Engineer: The target is a VOC domain-containing protein from Actinomycetes: MKPAPRVNHIGIVVADMDSAVAFFENVLGIEVPQVIDLGPAVGRVAMAPCGPVEIELIDYADPARRAKHLGNEQARIEHVAFDVEDAESSYEQLESAGVGFAGPLKTRPDCTTFFTDPATSHGLMFQFREPH

The starting design is a 93-residue minibinder: MSEEELEKAKARIFILRDKDGKEVFRLEIFEEDGDIVLYVKLAFQSQGIEMTANPDYTLLERHKSADEIRKSAKESLEKKYGGELKEEVKLEL

The two are predicted to dock like this:
């Protein structure tokens, strides 16, 4: 892909937000400025600035959704998100290389974005985003 | 805000501002492909976090659920700020 993408954030699903935050702060020395409680219909989320990269922590409230994402694991890196100059161009380049997608190119409030299908991107989910 | 406007809206946008009017938090709630999607952003983030609501929610109940989610988020953030944040609710039609 040209130009090469830059990492923006890493998305991590966790089984227990409090213990994950404690590990990041007390062991890794990475401050987690705010945990946001979105209530029992959704869960808790947190964002930790870590130099040029952000760490995104997601704790689903529903046990069935948590088990679907994690099984019995304590945490899982769900995706790596890249910044690109032109999301549509990146989408087309990846498609021509045989990469499939988890849904279409999407417009979000602050970016145009898409996710790859892990089955076609070496077992990994990648997000690509064009900041607005 | 009329019930008709709520039914026509493509998104509900919830903003929290500090005493100086600075946006510190934004939550956008919309429907996409039958899911209720939440786009959650703190001011320091370069982009929002995308989540979906539990699949038990229907469009008919979305106004109540959105209000409950908004209230929970506000309470969570006000603990850190040590005081009341100013809220603004918008509709995207």
């Amino acid at each position: 892909m040209k130009p090469a993408p830059r990492v923006n954030h890493i998305g991590i699903v966790v089984a227990d937000m409090d213990s994950a935050v404690a590990f990041f702060e007390n062991v890794l020395g990475i401050e987690v400025p705010q945990v946001i409680d979105l209530g029992p219909a959704v869960g808790r989320v947190a964002m930790a600035p870590c130099g040029p990269v952000e760490i995104e922590l997601i704790d689903y409230a529903d046990p069935a959704r948590r088990a679907k994402h994690l099984g019995n694991e304590q945490a899982r890196i769900e995706h790596v998100a890249f910044d690109v100059e032109d999301a549509e161009s990146s989408y087309e380049q990846l498609e021509s290389a045989g990469v499939g997608f988890a849904g279409p190119l999407k417009t979000r409030p602050d970016c145009t974005t898409f996710f790859t299908d892990p089955a076609t991107s070496h077992g990994l989910m990648f997000q690509f985003r064009e900041p607005h | 805000m009329s019930e008709e406007e709520l039914e026509k809206a493509k998104a509900r946008i919830f903003i929290l501002r500090d005493k100086d009017g600075k946006e510190v938090f934004r939550l956008e709630i919309f429907e996409e492909d039958g899911d209720i999607v939440l786009y959650v952003k703190l001011a320091f983030q370069s982009q929002g976090i995308e989540m979906t609501a539990n699949p038990d929610y229907t469009l008919l109940e979305r106004h109540k659920s959105a209000d409950e989610i908004r209230k929970s988020a506000k309470e969570s953030l006000e603990k850190k700020y040590g005081g009341e944040l100013k809220e603004e609710v918008k509709l995207e039609l």

Where do they meet?

Analyst: Binder strands and a helix cover hydrophobic target residues, including I36, L38, V42 and M47. A binder loop reaches the target's polar N8, H9, E54 and R129, while binder glutamates pair with target K106 and R108. Every structure and outcome here is computed, not measured.

Engineer: Binder Y57 grazes target A41, and binder A73 makes a backbone hydrogen bond with target D37. How would Y57F with A73M fare against the start?

Analyst: Likely better, and this becomes the working design. F57 packs against target A41 and M73 against target I36, although binder K41 loses its salt bridge to target D110. Added hydrophobic contact probably helps, but neither mutation is tested alone.

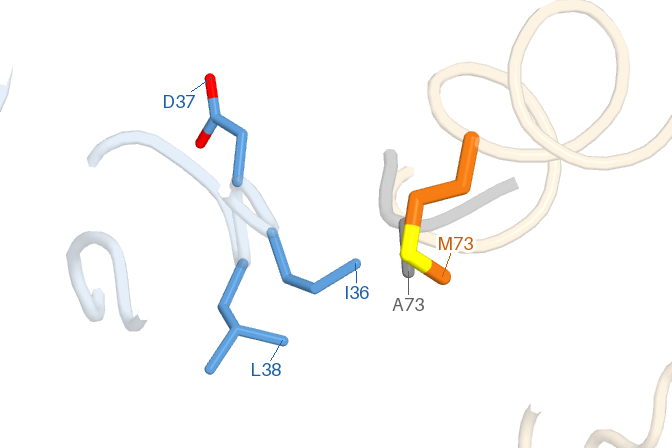
A73M near target I36, D37 and L38, with the old side chain gray, the new one orange and target residues blue. Each close-up shows one of several predicted models, with close polar atoms joined by dashes; some don't hold up in repeat predictions, and the text doesn't count them.

Engineer: Binder N54 lies at the fringe of target D62 and R65. How would N54Q change the interaction?

Analyst: It is predicted to weaken it greatly, leaving no reliable pose. The loop may lack room for a longer side chain, though such light contacts hardly explain the loss.

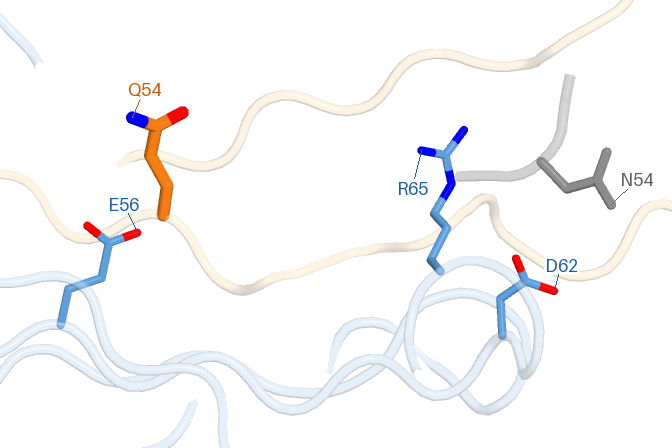
N54Q in an overlay with target E56, D62 and R65.

Engineer: Binder L77 rests against target Q34. Does L77K leave binding better or worse?

Analyst: Far worse in the prediction, with no dependable placement. Lysine may put a charge where the helix needs nonpolar packing.

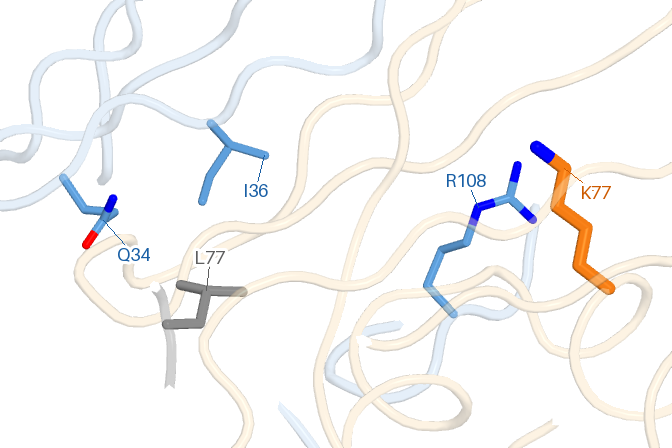
L77K in an overlay with target Q34, I36 and R108.

Engineer: Binder F30 packs against target R108, and N54 still skims target D62 and R65. Is binding impaired by F30W with N54E?

Analyst: Yes, predicted binding is severely impaired, and the binder docks differently. W30 lies against target K106 and R108, while E54 finds no steady partner. The mutations can't be separated, but both longer replacements for N54 accompany large losses.

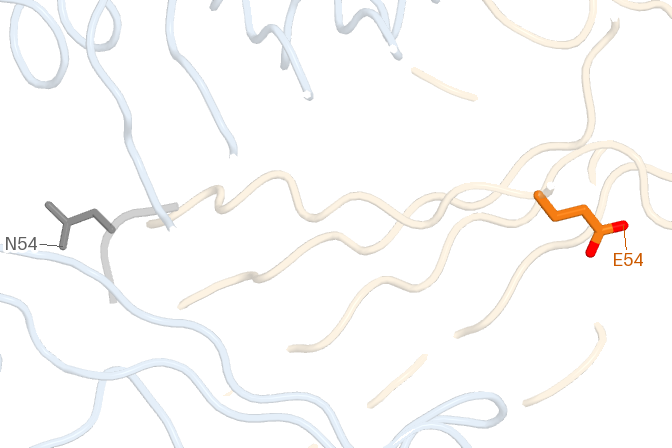
N54E in an overlay, with no target residue close enough to draw.

Engineer: Binder Q47 hydrogen-bonds to target H9 and R129. What does Q47E do to affinity?

Analyst: Predicted affinity falls sharply, and no convincing pose emerges. Despite that arginine, the pocket also holds target E54 and D110, which may repel another carboxylate.

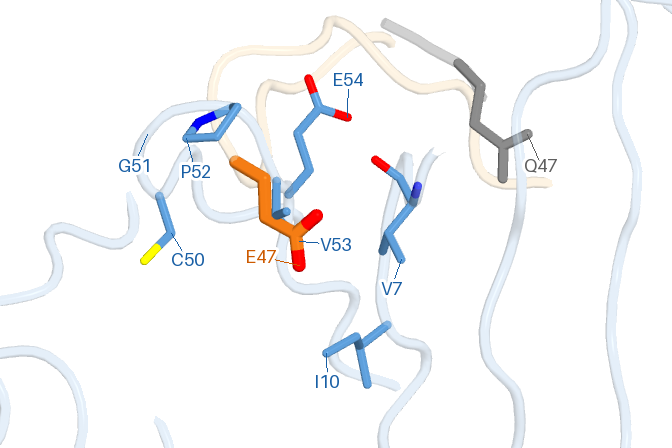
Q47E in an overlay with target V7, I10, V53 and E54.

Engineer: Binder K80 hydrogen-bonds to the backbone of target P33. How would K80Q fare?

Analyst: Likely far worse than the working design. The pose shifts, Q80 bonds to the backbone of target D37 instead, and binder E32 loses its salt bridge to target R108. Lysine's reach and charge may hold the helix in register.

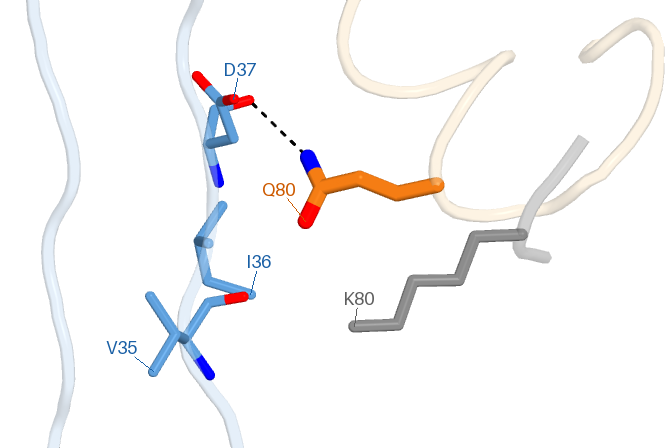
K80Q in an overlay with target V35, I36 and D37.

Engineer: Binder R62 has no steady target contact, and binder S72 just brushes target D37. How would R62M with S72Q change the interaction?

Analyst: It is predicted to strengthen it greatly, so both mutations join the working design. M62 packs against target A41, Q72 still only brushes D37, and binder S76 gains a hydrogen bond to target Q34. More nonpolar cover for A41 is a plausible reason, but the credit can't be divided.

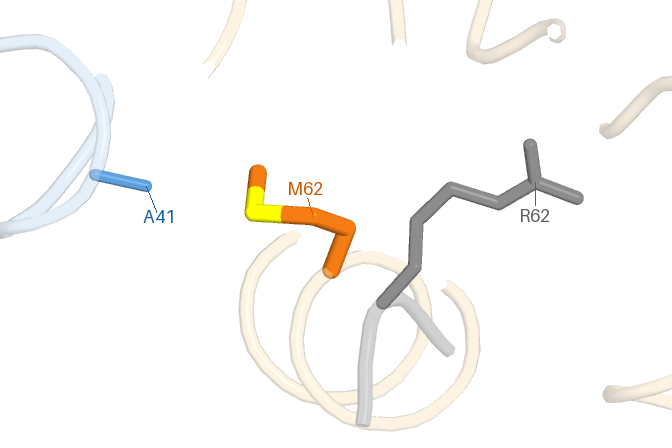
R62M beside target A41.

Engineer: Binder M51 nestles among target L38, V42, V45, I58 and Y60. Is M51Q better or worse?

Analyst: Far worse by prediction, with no trustworthy pose. Glutamine is similar in size, but its amide probably lacks partners in this hydrophobic pocket.

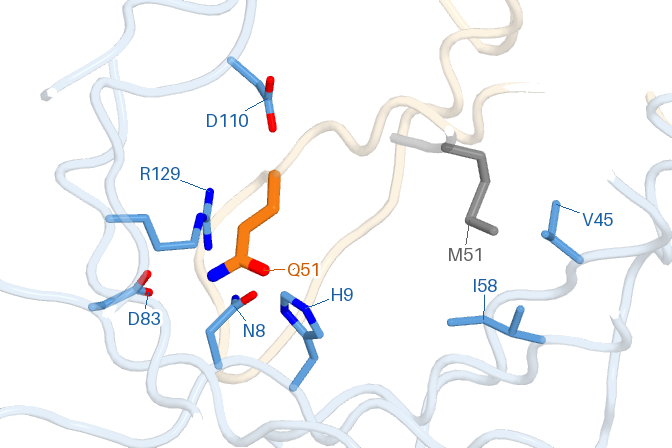
M51Q in an overlay with target residues including V45, I58 and R129.

Engineer: Binder E50 forms a salt bridge with target R108. Does E50I impair binding?

Analyst: No, predicted binding is preserved, and the working design keeps E50. I50 packs against that arginine, and binder D33 gains a salt bridge to target K106. These may offset the lost charge pair.

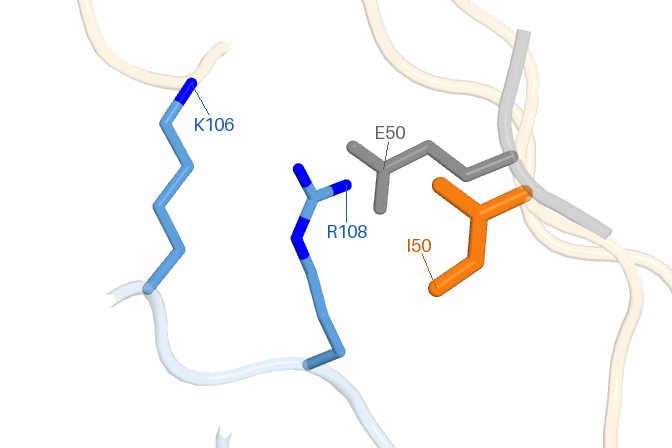
E50I near target K106 and R108.

Engineer: Binder Q47 now hydrogen-bonds to target H9, Q127 and R129. What is the effect of Q47S on affinity?

Analyst: Predicted affinity increases, and S47 enters the working design. Those bonds give way to a backbone hydrogen bond with target E54. A small, neutral residue may let the loop settle while avoiding the charge that glutamate brings.

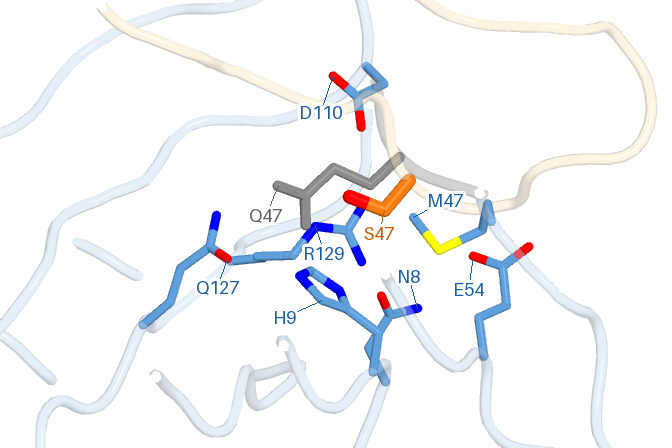
Q47S among target H9, E54, Q127 and R129.

Engineer: Binder Y39 lies across target R108, P109 and D110, hydrogen-bonding to the last. Binder S46 bonds to target N8, E54 and R129. How would Y39D with S46E fare?

Analyst: Likely worse, so neither is kept. D39 makes no lasting contact. E46 forms a salt bridge with target R129 but sits near the like charge of target D83. Lost ring packing, lost hydrogen bonds and repulsion could each contribute.

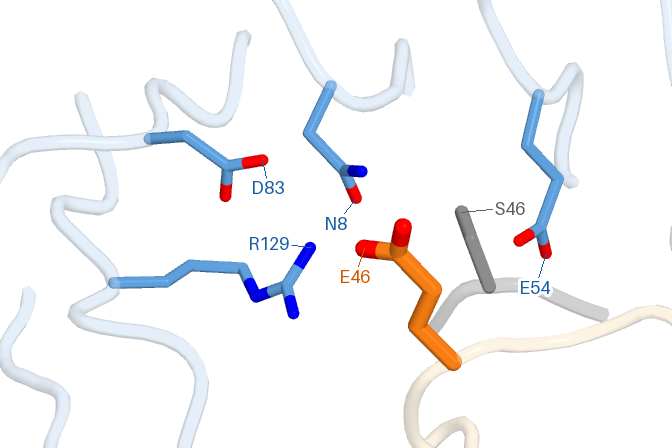
S46E among target N8, E54, D83 and R129.

Engineer: Binder K41 packs against target D110, and binder K80 hydrogen-bonds to target Q34 and the P33 backbone. How would K41Y with K80L change the interaction?

Analyst: It is expected to weaken it. Y41 still meets D110, but L80 loses steady contact, and binder S47 no longer bonds to target E54. Given K80Q, I suspect the missing lysine at 80, though this pair doesn't isolate it.

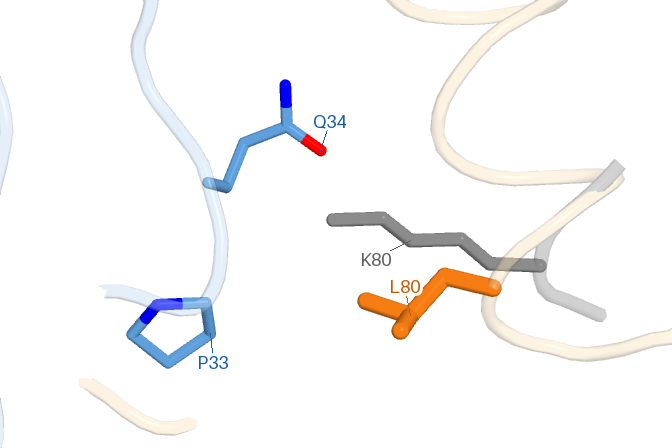
K80L near target P33 and Q34.

Engineer: Binder F57 covers target P40 and A41. Does F57V leave binding better or worse?

Analyst: Worse, as modelled. Valine reaches only A41, and binder M62 slips from that residue to target V42. The broad ring probably covers this target loop more fully and supports the packing nearby.

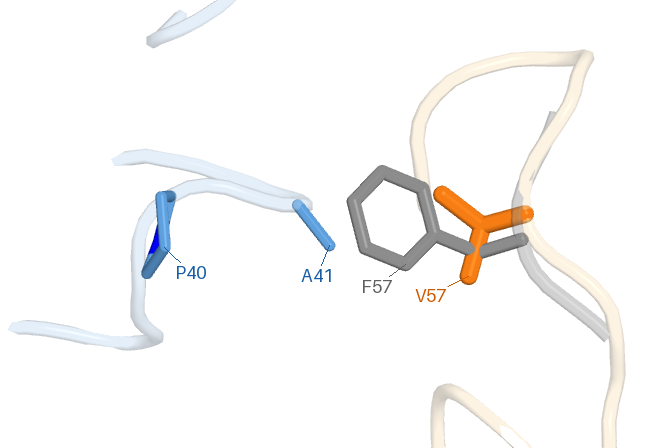
F57V beside target P40 and A41.

Engineer: Binder E28 makes glancing contact with target P109. Is binding impaired by E28H?

Analyst: No, it is predicted to hold, and the working design is unchanged. H28 packs against the proline, but this seemingly peripheral contact brings no clear gain.

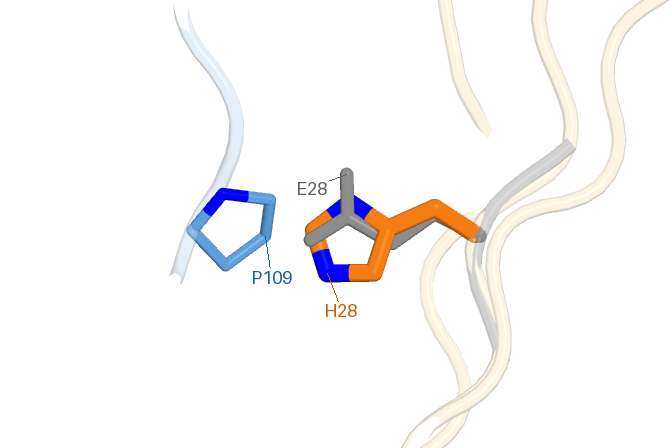
E28H beside target P109.

Engineer: Binder E32 forms salt bridges with target K106 and R108, and S46 retains its bonds to target N8, E54 and R129. What do E32F and S46V together do to affinity?

Analyst: Computed affinity drops steeply, and the binder finds no reliable pose. Phenylalanine cannot form salt bridges, and valine lacks serine's hydroxyl. Either loss, or both, could be responsible.

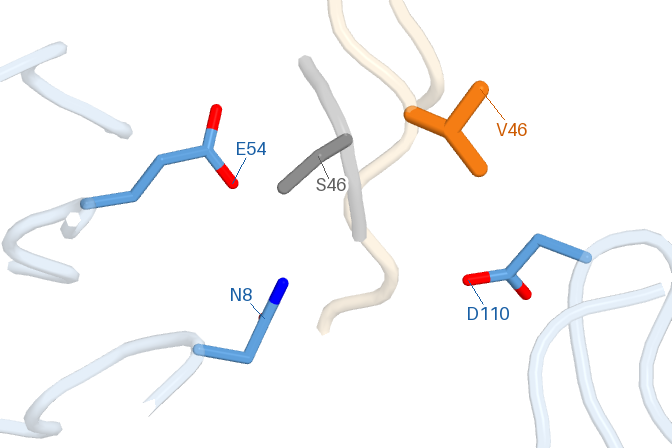
S46V in an overlay with target N8, E54 and D110.

Engineer: Binder A53 lightly touches target A41, V42 and R65. How would A53M fare?

Analyst: Likely on par, so A53 stays. Methionine touches the same residues just as lightly, and binder M62 loses its packing against target A41. The extra bulk seems to find no pocket.

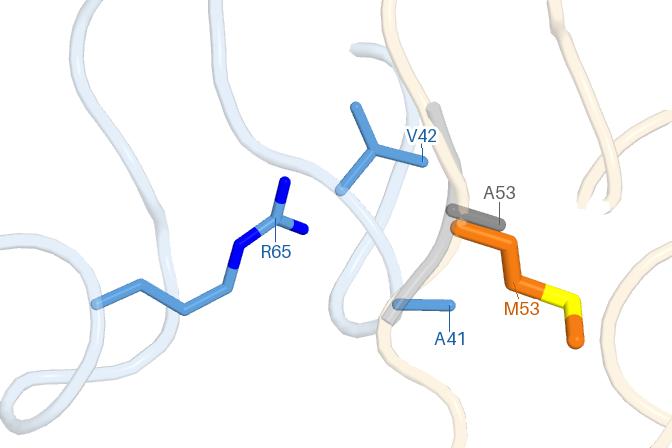
A53M near target A41, V42 and R65.

Engineer: Which design comes out best?

Analyst: The one carrying Q47S, Y57F, R62M, S72Q and A73M. It is predicted to bind far better than the start, with a confidently modelled interface.

Its sequence is: MSEEELEKAKARIFILRDKDGKEVFRLEIFEEDGDIVLYVKLAFQSSGIEMTANPDFTLLEMHKSADEIRKQMKESLEKKYGGELKEEVKLEL

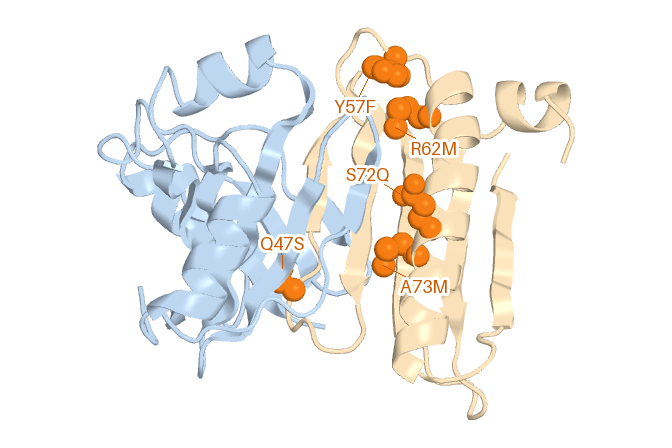
The final complex, with the target pale blue, the binder pale orange and side chains that differ from the start as orange spheres.

Engineer: What does this target want from a binder?

Analyst: The predictions favor hydrophobic binder residues along one side: M51 in the pocket around target V45 and I58, F57 over target P40 and A41, and L77 in the helix. M62 on target A41 and M73 on target I36 fit that pattern, though each arrives with another mutation.

Elsewhere they favor a small, neutral residue at binder position 47, asparagine at 54, and lysine at 80 to reach the target's P33 backbone. Binder S46 in the polar pocket, Y39 across target P109 and E32 against target K106 and R108 also look worth keeping, on evidence from paired mutations only. Binder positions 28, 50 and 53 tolerate the replacements tried.

The predictions argue against acids at binder positions 46 and 47, polar or charged replacements at 51 and 77, lengthening residue 54, and trading the ring at 57 for a small side chain.